# Mutating an antibody Fv against a Streptomyces DUF2267 protein

The target is a DUF2267 domain-containing protein from Streptomyces, possibly just one domain of it. The binding site spans several helices, a short loop and the C-terminal tail.

Target sequence: MSATHTAEFEHVIHTANIWLKAVSEALETEDRHLAHRVLRTWLHTLRDRLTVDAAANFAAQLPELLRGVYYDGWVPSSVPVKYDRTAFVNRFAQEAMVSTEAVPRIVPAVTDTVRGRLSPGQLDRAMEQLPHGVRTLFEPAPVSA

Starting antibody Fv: VH: EVQLVESGGGLVQPKGSLKLSCAASGFTDDDYRQNWVRQAPGKGLEWVARISGLIPSDVTYYADSVKDRFTISRDDSQSMLYLQMNNLKTEDTAMYYCVRGRFLYWGQGTSVTVSS VL: DIQMTQSPASLSASVGETVTITCRASGNVGYRVAWFQQKQGKSPQLLVYNADRLVDGVPSRFSGSGSGTQYSLKINSLQPEDFGSYYCQHGKGRQATFGGGTKLEIK

Structure prediction before any mutation:
């Protein structure tokens, strides 16, 4: 069975797979479906905490296929969704299908992976829009003082 | 107070074995990555091994220089980290540090000397 | 495996001067760079993580910067307690690698 792929679509899929591989490596797993669920959840929880303009500015930095994943199910009239740490952890665990105990480990690992795949300063621009308490969900210090 | 205390160092002959231990106390939680780093006398720092378990339990990583000779392990119930060192070489002579908290916390080190 | 080439290997400077230590990675390390200080006879101490994040309690005269394969540690207005050895480290992937170190001596 032949599939019709344009060179443009083959490139888009290849780029998304590079990101999923990087995420699976950061999660210390060979499970690409888990990597996809975790990346999707990470993108959605960030997207929903940003204003409409900030969310669109961040999206412009994503590869095309992952930009589609990022926008899937977005409700612009409801953002920013003002979650606290407990609500964040519970929502992330439920949507990514991981334990709540694992969320504080998973989220920073994905953040570091995404930062390394974006142009300098791009993730920081999105993170600067977040209150400090929310930003530390994505970028905690090595350990609490 | 956070503390890491290494022990088990000493003098050992080439091809011998030694097991290092690191006792951790005062940690509140959730740093799943624990490392050994070594420093030969008068030389720089060299990362040796890491034990990690973000989603699946305990995944281990090793520097090429020690792979297949050293085994990192831990006992979370006792707050202990271990380094089993086999087939030791003179090049393994170093101060060995237990490291945790994304390299924020270091023990005082335990000295290993491999010589005949 | 990504190597870190640190320069200079040694550096002499006076109190009050500003110094910069650099590390070049053999491949893109994605901002996963840390800097450590080690005083004579002591364990290393983390100064900077994720290229430019200062550890709480580290004096603000220390700063990190860089992207891609090039990273720097800058120390403004050197103090007597700043002399010692400095190491960069990358944490990309499944391994960690330290640079060769820089011995900072005060004139």
């Amino acid at each position: 069975m032949s599939a019709t792929h344009t060179a443009e679509f083959e490139h888009v899929i290849h780029t998304a797979n590079i990101w999923l591989k990087a995420v699976s490596e950061a999660l210390e797993t060979e499970d690409r479906h888990l990597a996809h669920r975790v990346l999707r959840t990470w993108l959605h929880t960030l997207r929903d905490r940003l204003t409409v303009d900030a969310a669109a500015n961040f999206a412009a930095q994503l590869p095309e296929l992952l930009r589609g994943v990022y926008y899937d199910g977005w409700v612009p009239s409801s953002v920013p969704v003002k979650y606290d740490r407990t609500a964040f952890v519970n929502r992330f665990a439920q949507e990514a299908m991981v334990s709540t105990e694992a969320v504080p480990r998973i989220v920073p690992a994905v953040t570091d992976t995404v930062r390394g795949r974006l142009s300098p300063g791009q993730l920081d621009r999105a993170m600067e829009q977040l209150p400090h308490g929310v930003r530390t969900l994505f970028e905690p210090a090595p350990v609490s003082a | 107070e956070v503390q890491l205390v290494e022990s088990g160092g000493g003098l050992v002959q080439p091809k011998g074995s030694l097991k290092l231990s690191c006792a951790a106390s005062g940690f509140t939680d959730d740093d799943y990555r624990q490392n050994w780093v070594r420093q030969a006398p008068g030389k720089g720092l060299e990362w040796v091994a890491r034990i990690s378990g973000l989603i699946p339990s305990d995944v281990t990583y090793y520097a090429d220089s020690v792979k297949d000779r050293f085994t990192i392990s831990r006992d979370d119930s006792q707050s202990m980290l271990y380094l089993q060192m086999n087939n030791l070489k003179t090049e393994d002579t170093a101060m060995y540090y237990c490291v945790r908290g994304r390299f924020l916390y270091w023990g005082q080190g335990t000295s290993v000397t491999v010589s005949s | 495996d990504i190597q870190m080439t640190q320069s200079p290997a040694s550096l002499s400077a006076s109190v009050g001067e500003t110094v910069t230590i650099t590390c070049r990675a053999s491949g893109n390390v994605g901002y996963r760079v840390a800097w450590f200080q080690q005083k004579q006879g002591k364990s290393p101490q983390l100064l900077v993580y994720n290229a430019d994040r200062l550890v709480d309690g580290v004096p603000s005269r220390f700063s990190g910067s860089g992207s891609g394969t090039q990273y720097s540690l800058k120390i403004n207005s050197l103090q007597p307690e700043d002399f010692g050895s400095y190491y960069c480290q990358h944490g990309k992937g499944r391994q960690a690698t330290f640079g060769g170190g820089t011995k900072l001596e005060i004139k």

All structures and binding outcomes here are computer predictions, judged by a model's score for the interface, and none is measured. H: and L: mark the antibody's heavy and light chains, each numbered sequentially; unprefixed residues belong to the target. Each variant is made from, and compared with, the best design so far.

## Valine in place of L:Gly30

What does a branched side chain do here in CDR-L1?

Result: Predicted affinity falls sharply. The glycine only grazes Asp112 and Gly116, and the variant has no reliable pose. Branching close to the backbone may strain the loop.

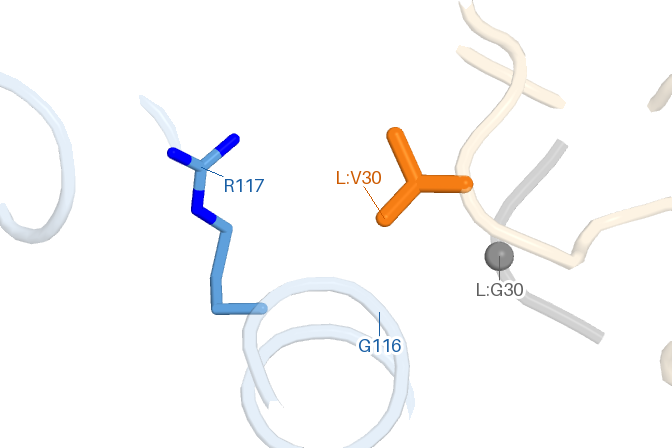
Valine in place of L:Gly30 near Gly116 and Arg117, with old side chains gray, new ones orange and target residues blue in all close-ups. In every panel, a dashed line is a polar contact in that particular model; the text counts only contacts that most of the models share.

## Isoleucine in place of H:Leu54

Does swapping isomers matter in CDR-H2?

Result: Predicted affinity rises, and the mutation is kept. Isoleucine retains leucine's packing against Leu27, Arg105 and Ile106 and its backbone hydrogen bond to Glu28. It also packs against Glu28, to which the H:Gly53 backbone now bonds, suggesting a closer fit.

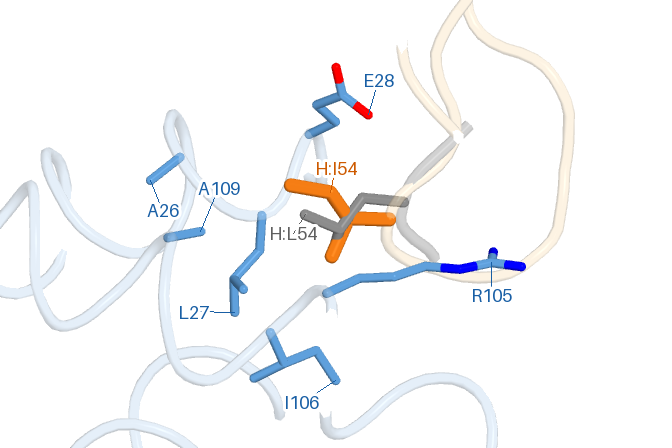
Isoleucine in place of H:Leu54, with Leu27, Glu28, Arg105 and Ile106.

## Tyrosine in place of H:Asp30

How does CDR-H1 take an aromatic ring for an acid?

Result: The predicted loss is large, and no dependable pose emerges. The aspartate forms a salt bridge with Arg105, which neutral tyrosine cannot supply, a likely cause.

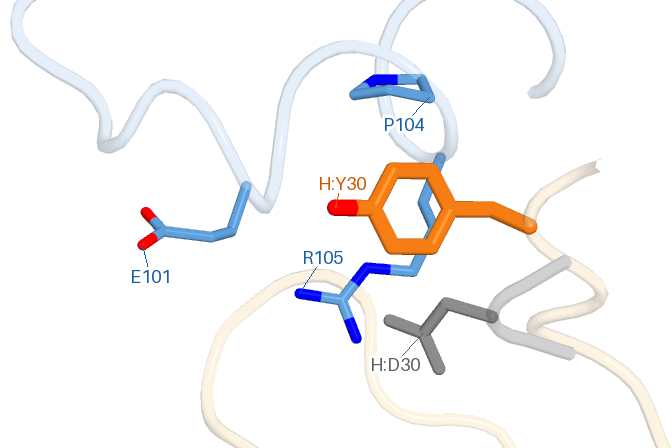
Tyrosine in place of H:Asp30, near Glu101, Pro104 and Arg105.

## Aspartate in place of H:Ser52, arginine in place of H:Ile54

What follows from adding these charges to CDR-H2?

Result: The variant is far inferior by the score and cannot be placed confidently. Serine's hydrogen bond to Glu28 may give way to repulsion, while arginine would bring charge to Leu27 and Ile106, beside Arg105. Either mutation could be responsible.

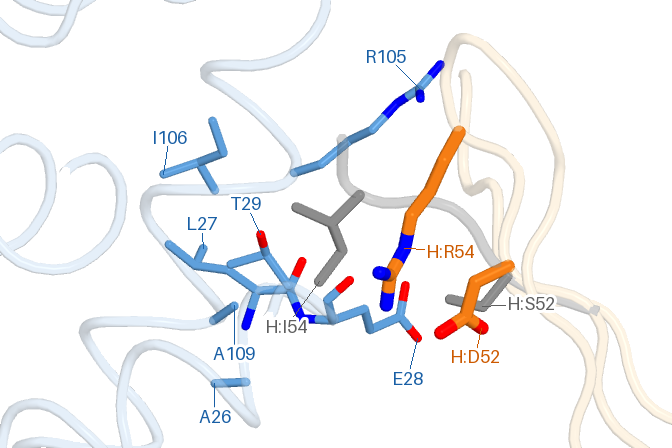
Aspartate in place of H:Ser52 and arginine in place of H:Ile54, overlaid on the earlier pose near Leu27, Glu28, Arg105 and Ile106.

## Glutamine in place of L:Arg32

What if this CDR-L1 side chain becomes neutral?

Result: A predicted gain makes this the best design so far. Arginine packs against Asp112 and hydrogen-bonds to Thr113, whereas glutamine merely brushes Asp112. The contacts do not explain the gain, though less positive charge might suit this arginine-rich helix.

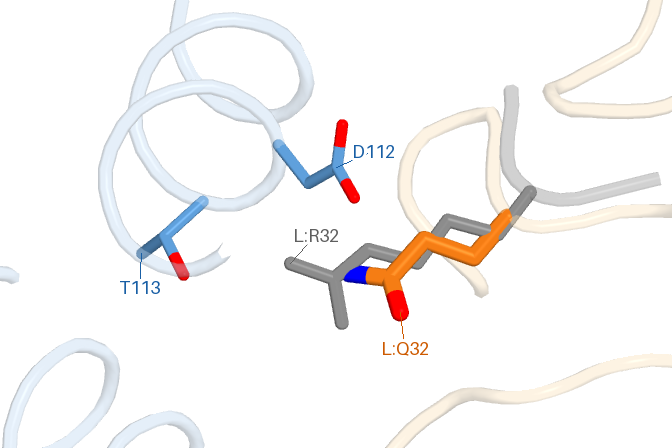
Glutamine in place of L:Arg32, beside Asp112 and Thr113.

## Valine in place of H:Arg102, aspartate in place of L:Tyr49

How do these CDR-H3 and light framework mutations fare together?

Result: Predicted affinity falls steeply, leaving no trustworthy pose. Valine cannot make arginine's hydrogen bond to the Pro140 backbone, and aspartate lacks the ring that lies against Ala141 and Pro142. Both plausibly loosen the hold on the target's tail.

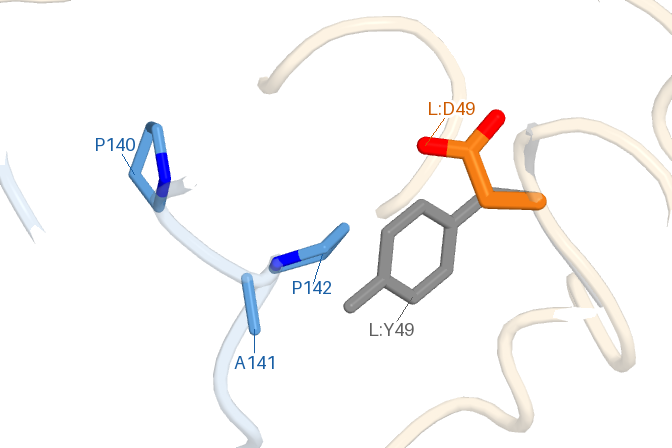
Aspartate in place of L:Tyr49, overlaid on the earlier pose beside Pro140, Ala141 and Pro142.

## Methionine in place of L:Tyr49

What does a flexible, nonpolar side chain do at this framework position?

Result: It brings a large predicted loss. Methionine reaches Pro142 but not Ala141. H:Arg102 also loses its bond to Pro140, and L:Leu46 its contact with Pro142, so the flat ring may hold the tail in position for its neighbours.

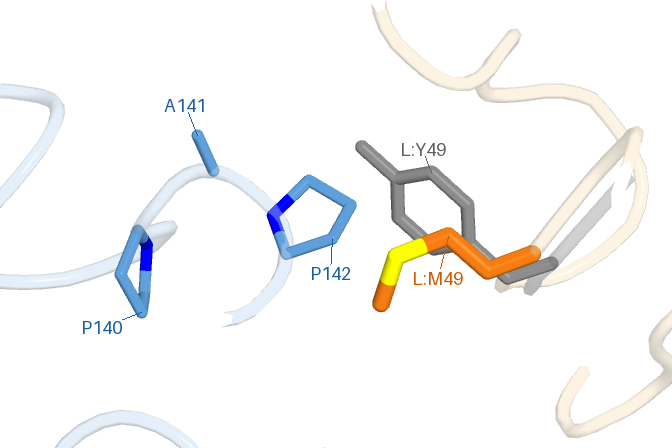
Methionine in place of L:Tyr49, with Pro140, Ala141 and Pro142.

## Tryptophan in place of L:Arg53

How does a large ring compare with a charge in CDR-L2?

Result: The variant is inferior by the score. Arginine forms salt bridges with Asp124 and Glu139, despite lying near Arg115 and Arg135. Tryptophan only packs against Glu139, and the lost attraction apparently outweighs any relief from repulsion.

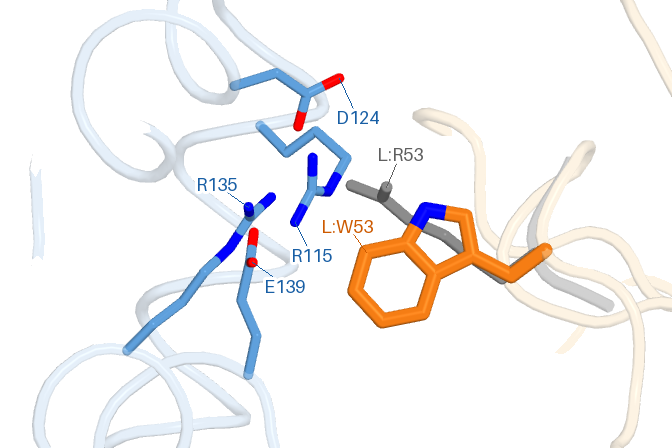
Tryptophan in place of L:Arg53, among Arg115, Asp124, Arg135 and Glu139.

## Tryptophan in place of H:Tyr32, lysine in place of H:Pro56

What comes of changing CDR-H1 and CDR-H2 together?

Result: Predicted affinity rises, and both mutations are carried forward. Tryptophan, like tyrosine, rests against Arg105, and the H:Ile54 backbone gains a hydrogen bond to that arginine. Neither proline nor lysine touches the target consistently. A broader ring or a freer loop could help, but the effects are not separated.

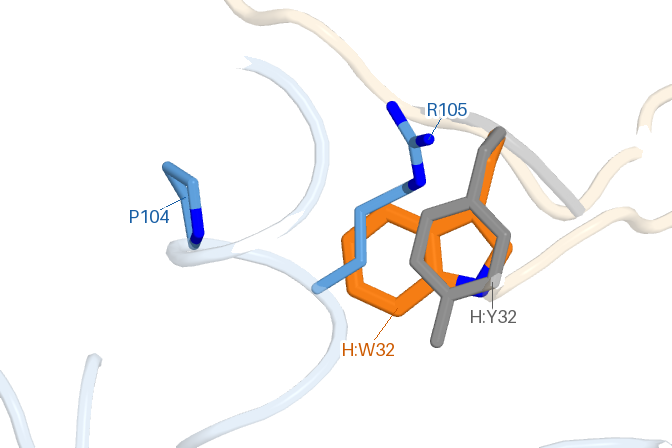
Tryptophan in place of H:Tyr32, beside Pro104 and Arg105.

## Asparagine in place of L:Tyr31

What happens with a small amide here in CDR-L1?

Result: Predicted affinity falls a long way. Tyrosine covers Arg115 and Gly116, while asparagine reaches only Arg115. This end of the helix seems to favor a larger, less polar partner.

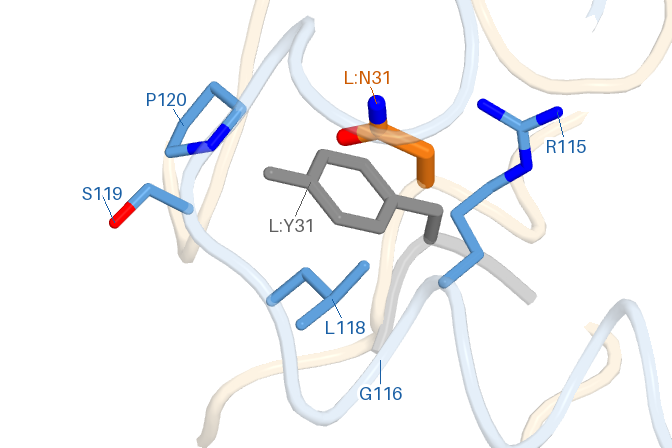
Asparagine in place of L:Tyr31, near Arg115, Gly116 and Pro120.

## Aspartate in place of H:Ile54

How does an acid fare at this CDR-H2 position?

Result: It is far inferior by the score, with no convincing pose. Isoleucine nestles among Leu27, Glu28, Arg105 and Ile106. Burying a carboxylate against nonpolar side chains and beside Glu28 is probably costly, even with Arg105 nearby.

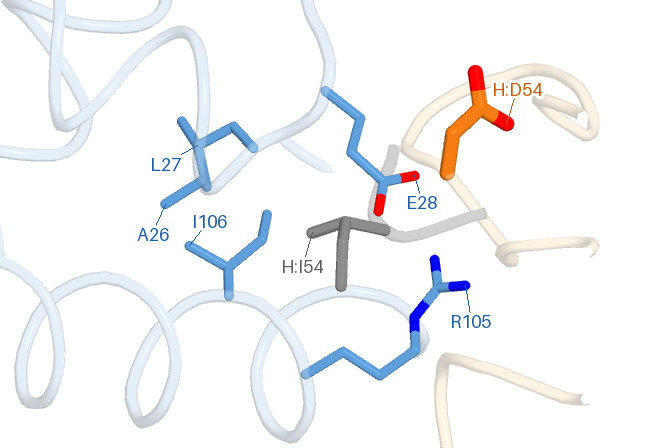
Aspartate in place of H:Ile54, with Leu27, Glu28, Arg105 and Ile106.

## Glycine in place of H:Leu104

What does removing this CDR-H3 side chain do?

Result: Predicted affinity holds about level, and leucine stays. Packing against Pro142 dwindles to a light touch and H:Tyr105 loses contact with Ser144, suggesting that these contacts contribute little.

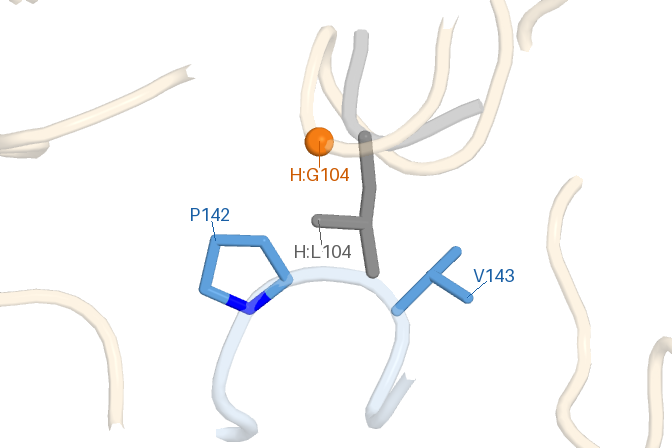
Glycine in place of H:Leu104, beside Pro142 and Val143.

## Serine in place of L:Gly30, alanine in place of L:Arg53

How do small side chains in CDR-L1 and CDR-L2 combine?

Result: They give a heavy predicted loss. Serine packs against Gly116, but alanine forfeits the salt bridges to Asp124 and Glu139. H:Arg102 leaves Pro140 and Pro142 to pair with Asp112. The missing bridges are a plausible cause, though serine may share the responsibility.

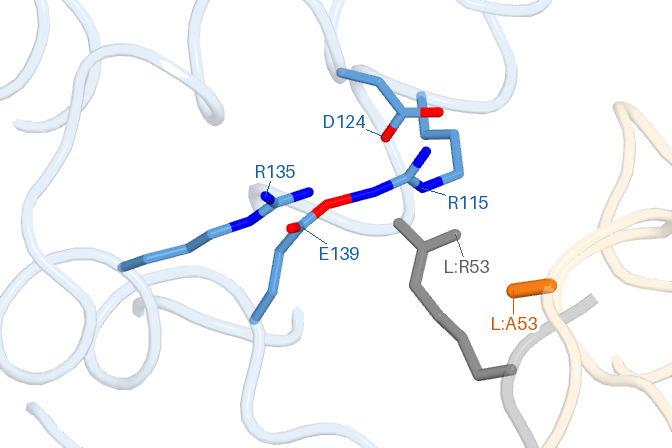
Alanine in place of L:Arg53, with Arg115, Asp124, Arg135 and Glu139.

## Threonine in place of H:Ile55, serine in place of L:Tyr31

What do small hydroxyl side chains do in CDR-H2 and CDR-L1?

Result: Predicted affinity falls markedly. Threonine keeps Ile106 and hydrogen-bonds to the Leu27 backbone, but gives up isoleucine's packing against Leu27 and Leu34. Serine loses tyrosine's contacts with Arg115 and Gly116, and H:Arg102 releases the tail. Reduced packing at either position could account for the loss.

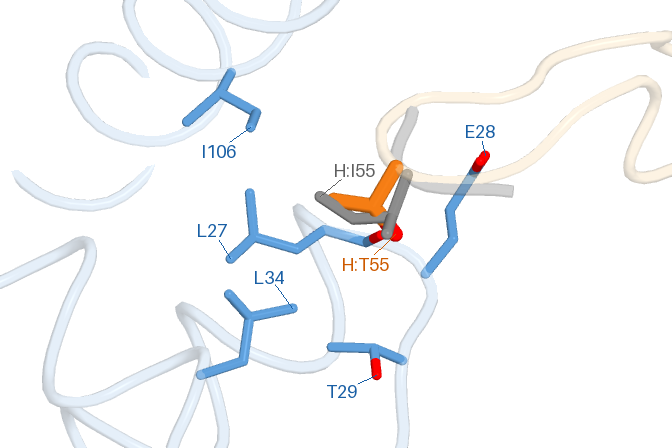
Threonine in place of H:Ile55, near Leu27, Leu34 and Ile106.

## Alanine in place of H:Leu104

How does a methyl group compare with leucine in CDR-H3?

Result: The two are about equal by the score, and leucine is retained. Alanine still packs against Pro142, although H:Tyr105 again loses Ser144. As with glycine, size appears to matter little here.

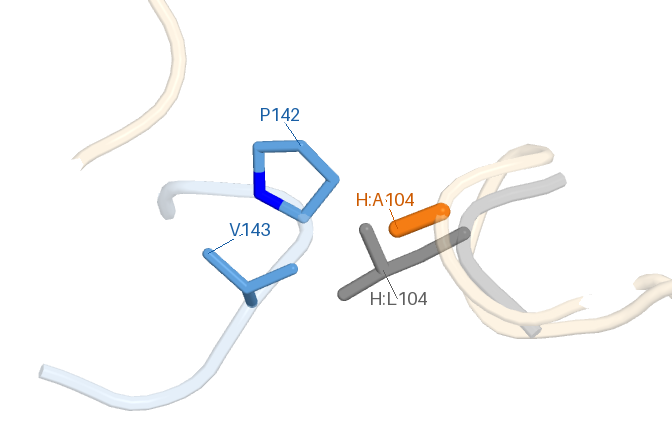
Alanine in place of H:Leu104, beside Pro142 and Val143.

## Arginine in place of H:Asp29, phenylalanine in place of H:Tyr105, tyrosine in place of L:Gly30, leucine in place of L:Tyr31

What is the joint effect of these CDR-H1, CDR-H3 and CDR-L1 mutations?

Result: There is a predicted gain, and all four are kept. L:Tyr30 packs against Gly116 and Arg117, where glycine made only glancing contact, so valine's earlier loss is unlikely to reflect size alone. L:Leu31 preserves the packing on Arg115 and Gly116, as H:Phe105 does on Ser144.

H:Arg29 trades a faint contact with Val143 for a potentially repulsive spot near Arg85. Elsewhere, H:Val59 meets Glu28, H:Tyr61 loses its hydrogen bond to that residue, and L:Asp52 is no longer close to like-charged Asp124. Better coverage of the helix may help, but no single mutation can be credited.

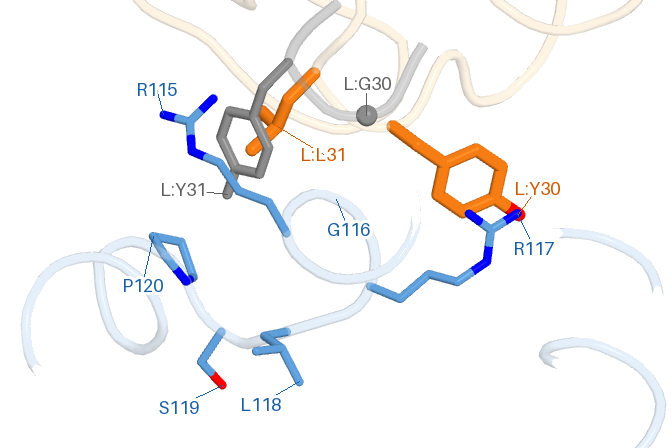
Tyrosine in place of L:Gly30 and leucine in place of L:Tyr31, with Arg115, Gly116 and Arg117.

## Glutamate in place of L:Arg53

What does reversing this CDR-L2 charge do?

Result: Predicted affinity falls sharply. The salt bridges to Asp124 and Glu139 vanish, and glutamate sits near Asp124, which probably repels it. L:Asn50 also loses its hydrogen bonds to Asp112 and Arg115, and L:Asp52 its salt bridge to Arg115.

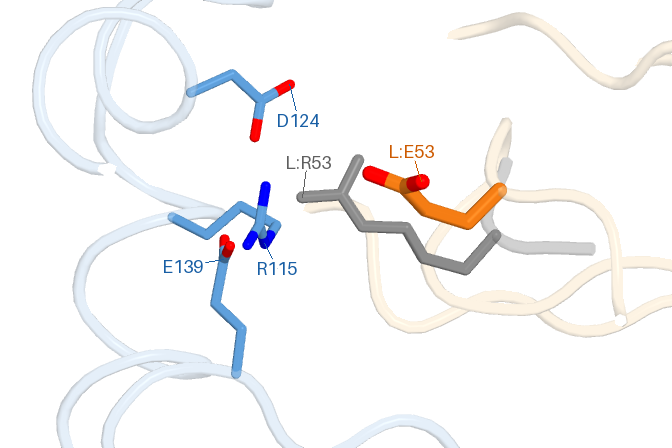
Glutamate in place of L:Arg53, with Arg115, Asp124 and Glu139.

## The final design and the target's preferences

The best design overall carries H:Arg29, H:Trp32, H:Ile54, H:Lys56, H:Phe105, L:Tyr30, L:Leu31 and L:Gln32. It is far superior to the start by the score, and its interface is modelled with confidence.

Final sequences: VH: EVQLVESGGGLVQPKGSLKLSCAASGFTRDDWRQNWVRQAPGKGLEWVARISGIIKSDVTYYADSVKDRFTISRDDSQSMLYLQMNNLKTEDTAMYYCVRGRFLFWGQGTSVTVSS VL: DIQMTQSPASLSASVGETVTITCRASGNVYLQVAWFQQKQGKSPQLLVYNADRLVDGVPSRFSGSGSGTQYSLKINSLQPEDFGSYYCQHGKGRQATFGGGTKLEIK

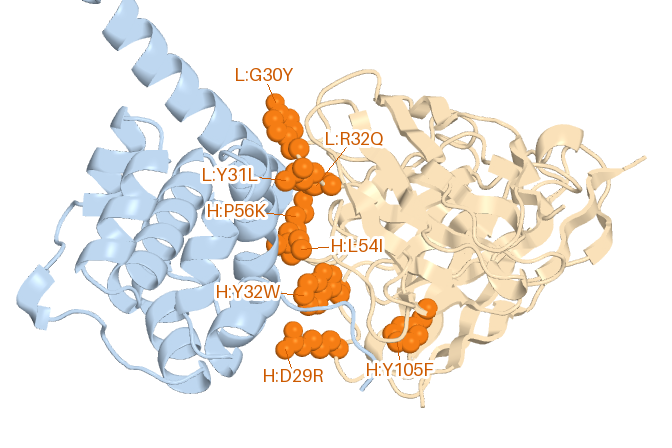
The final complex, with the target pale blue, the binder pale orange and side chains that differ from the start as orange spheres.

The predictions favor nonpolar side chains against Leu27, Leu34 and Ile106, with isoleucine at H:54 and H:55, and an aromatic ring at H:32 against Arg105. They favor arginine at L:53 for Asp124 and Glu139, and a sizeable hydrophobic residue at L:31 over Arg115 and Gly116. The tail appears best held by L:Tyr49 together with H:Arg102. Neutral glutamine is preferred to arginine at L:32, while H:104 tolerates small residues.

By the same predictions, avoid charge at H:54, small polar residues at L:31, valine at L:30, and giving up H:Asp30, L:Tyr49 or the positive charge at L:53.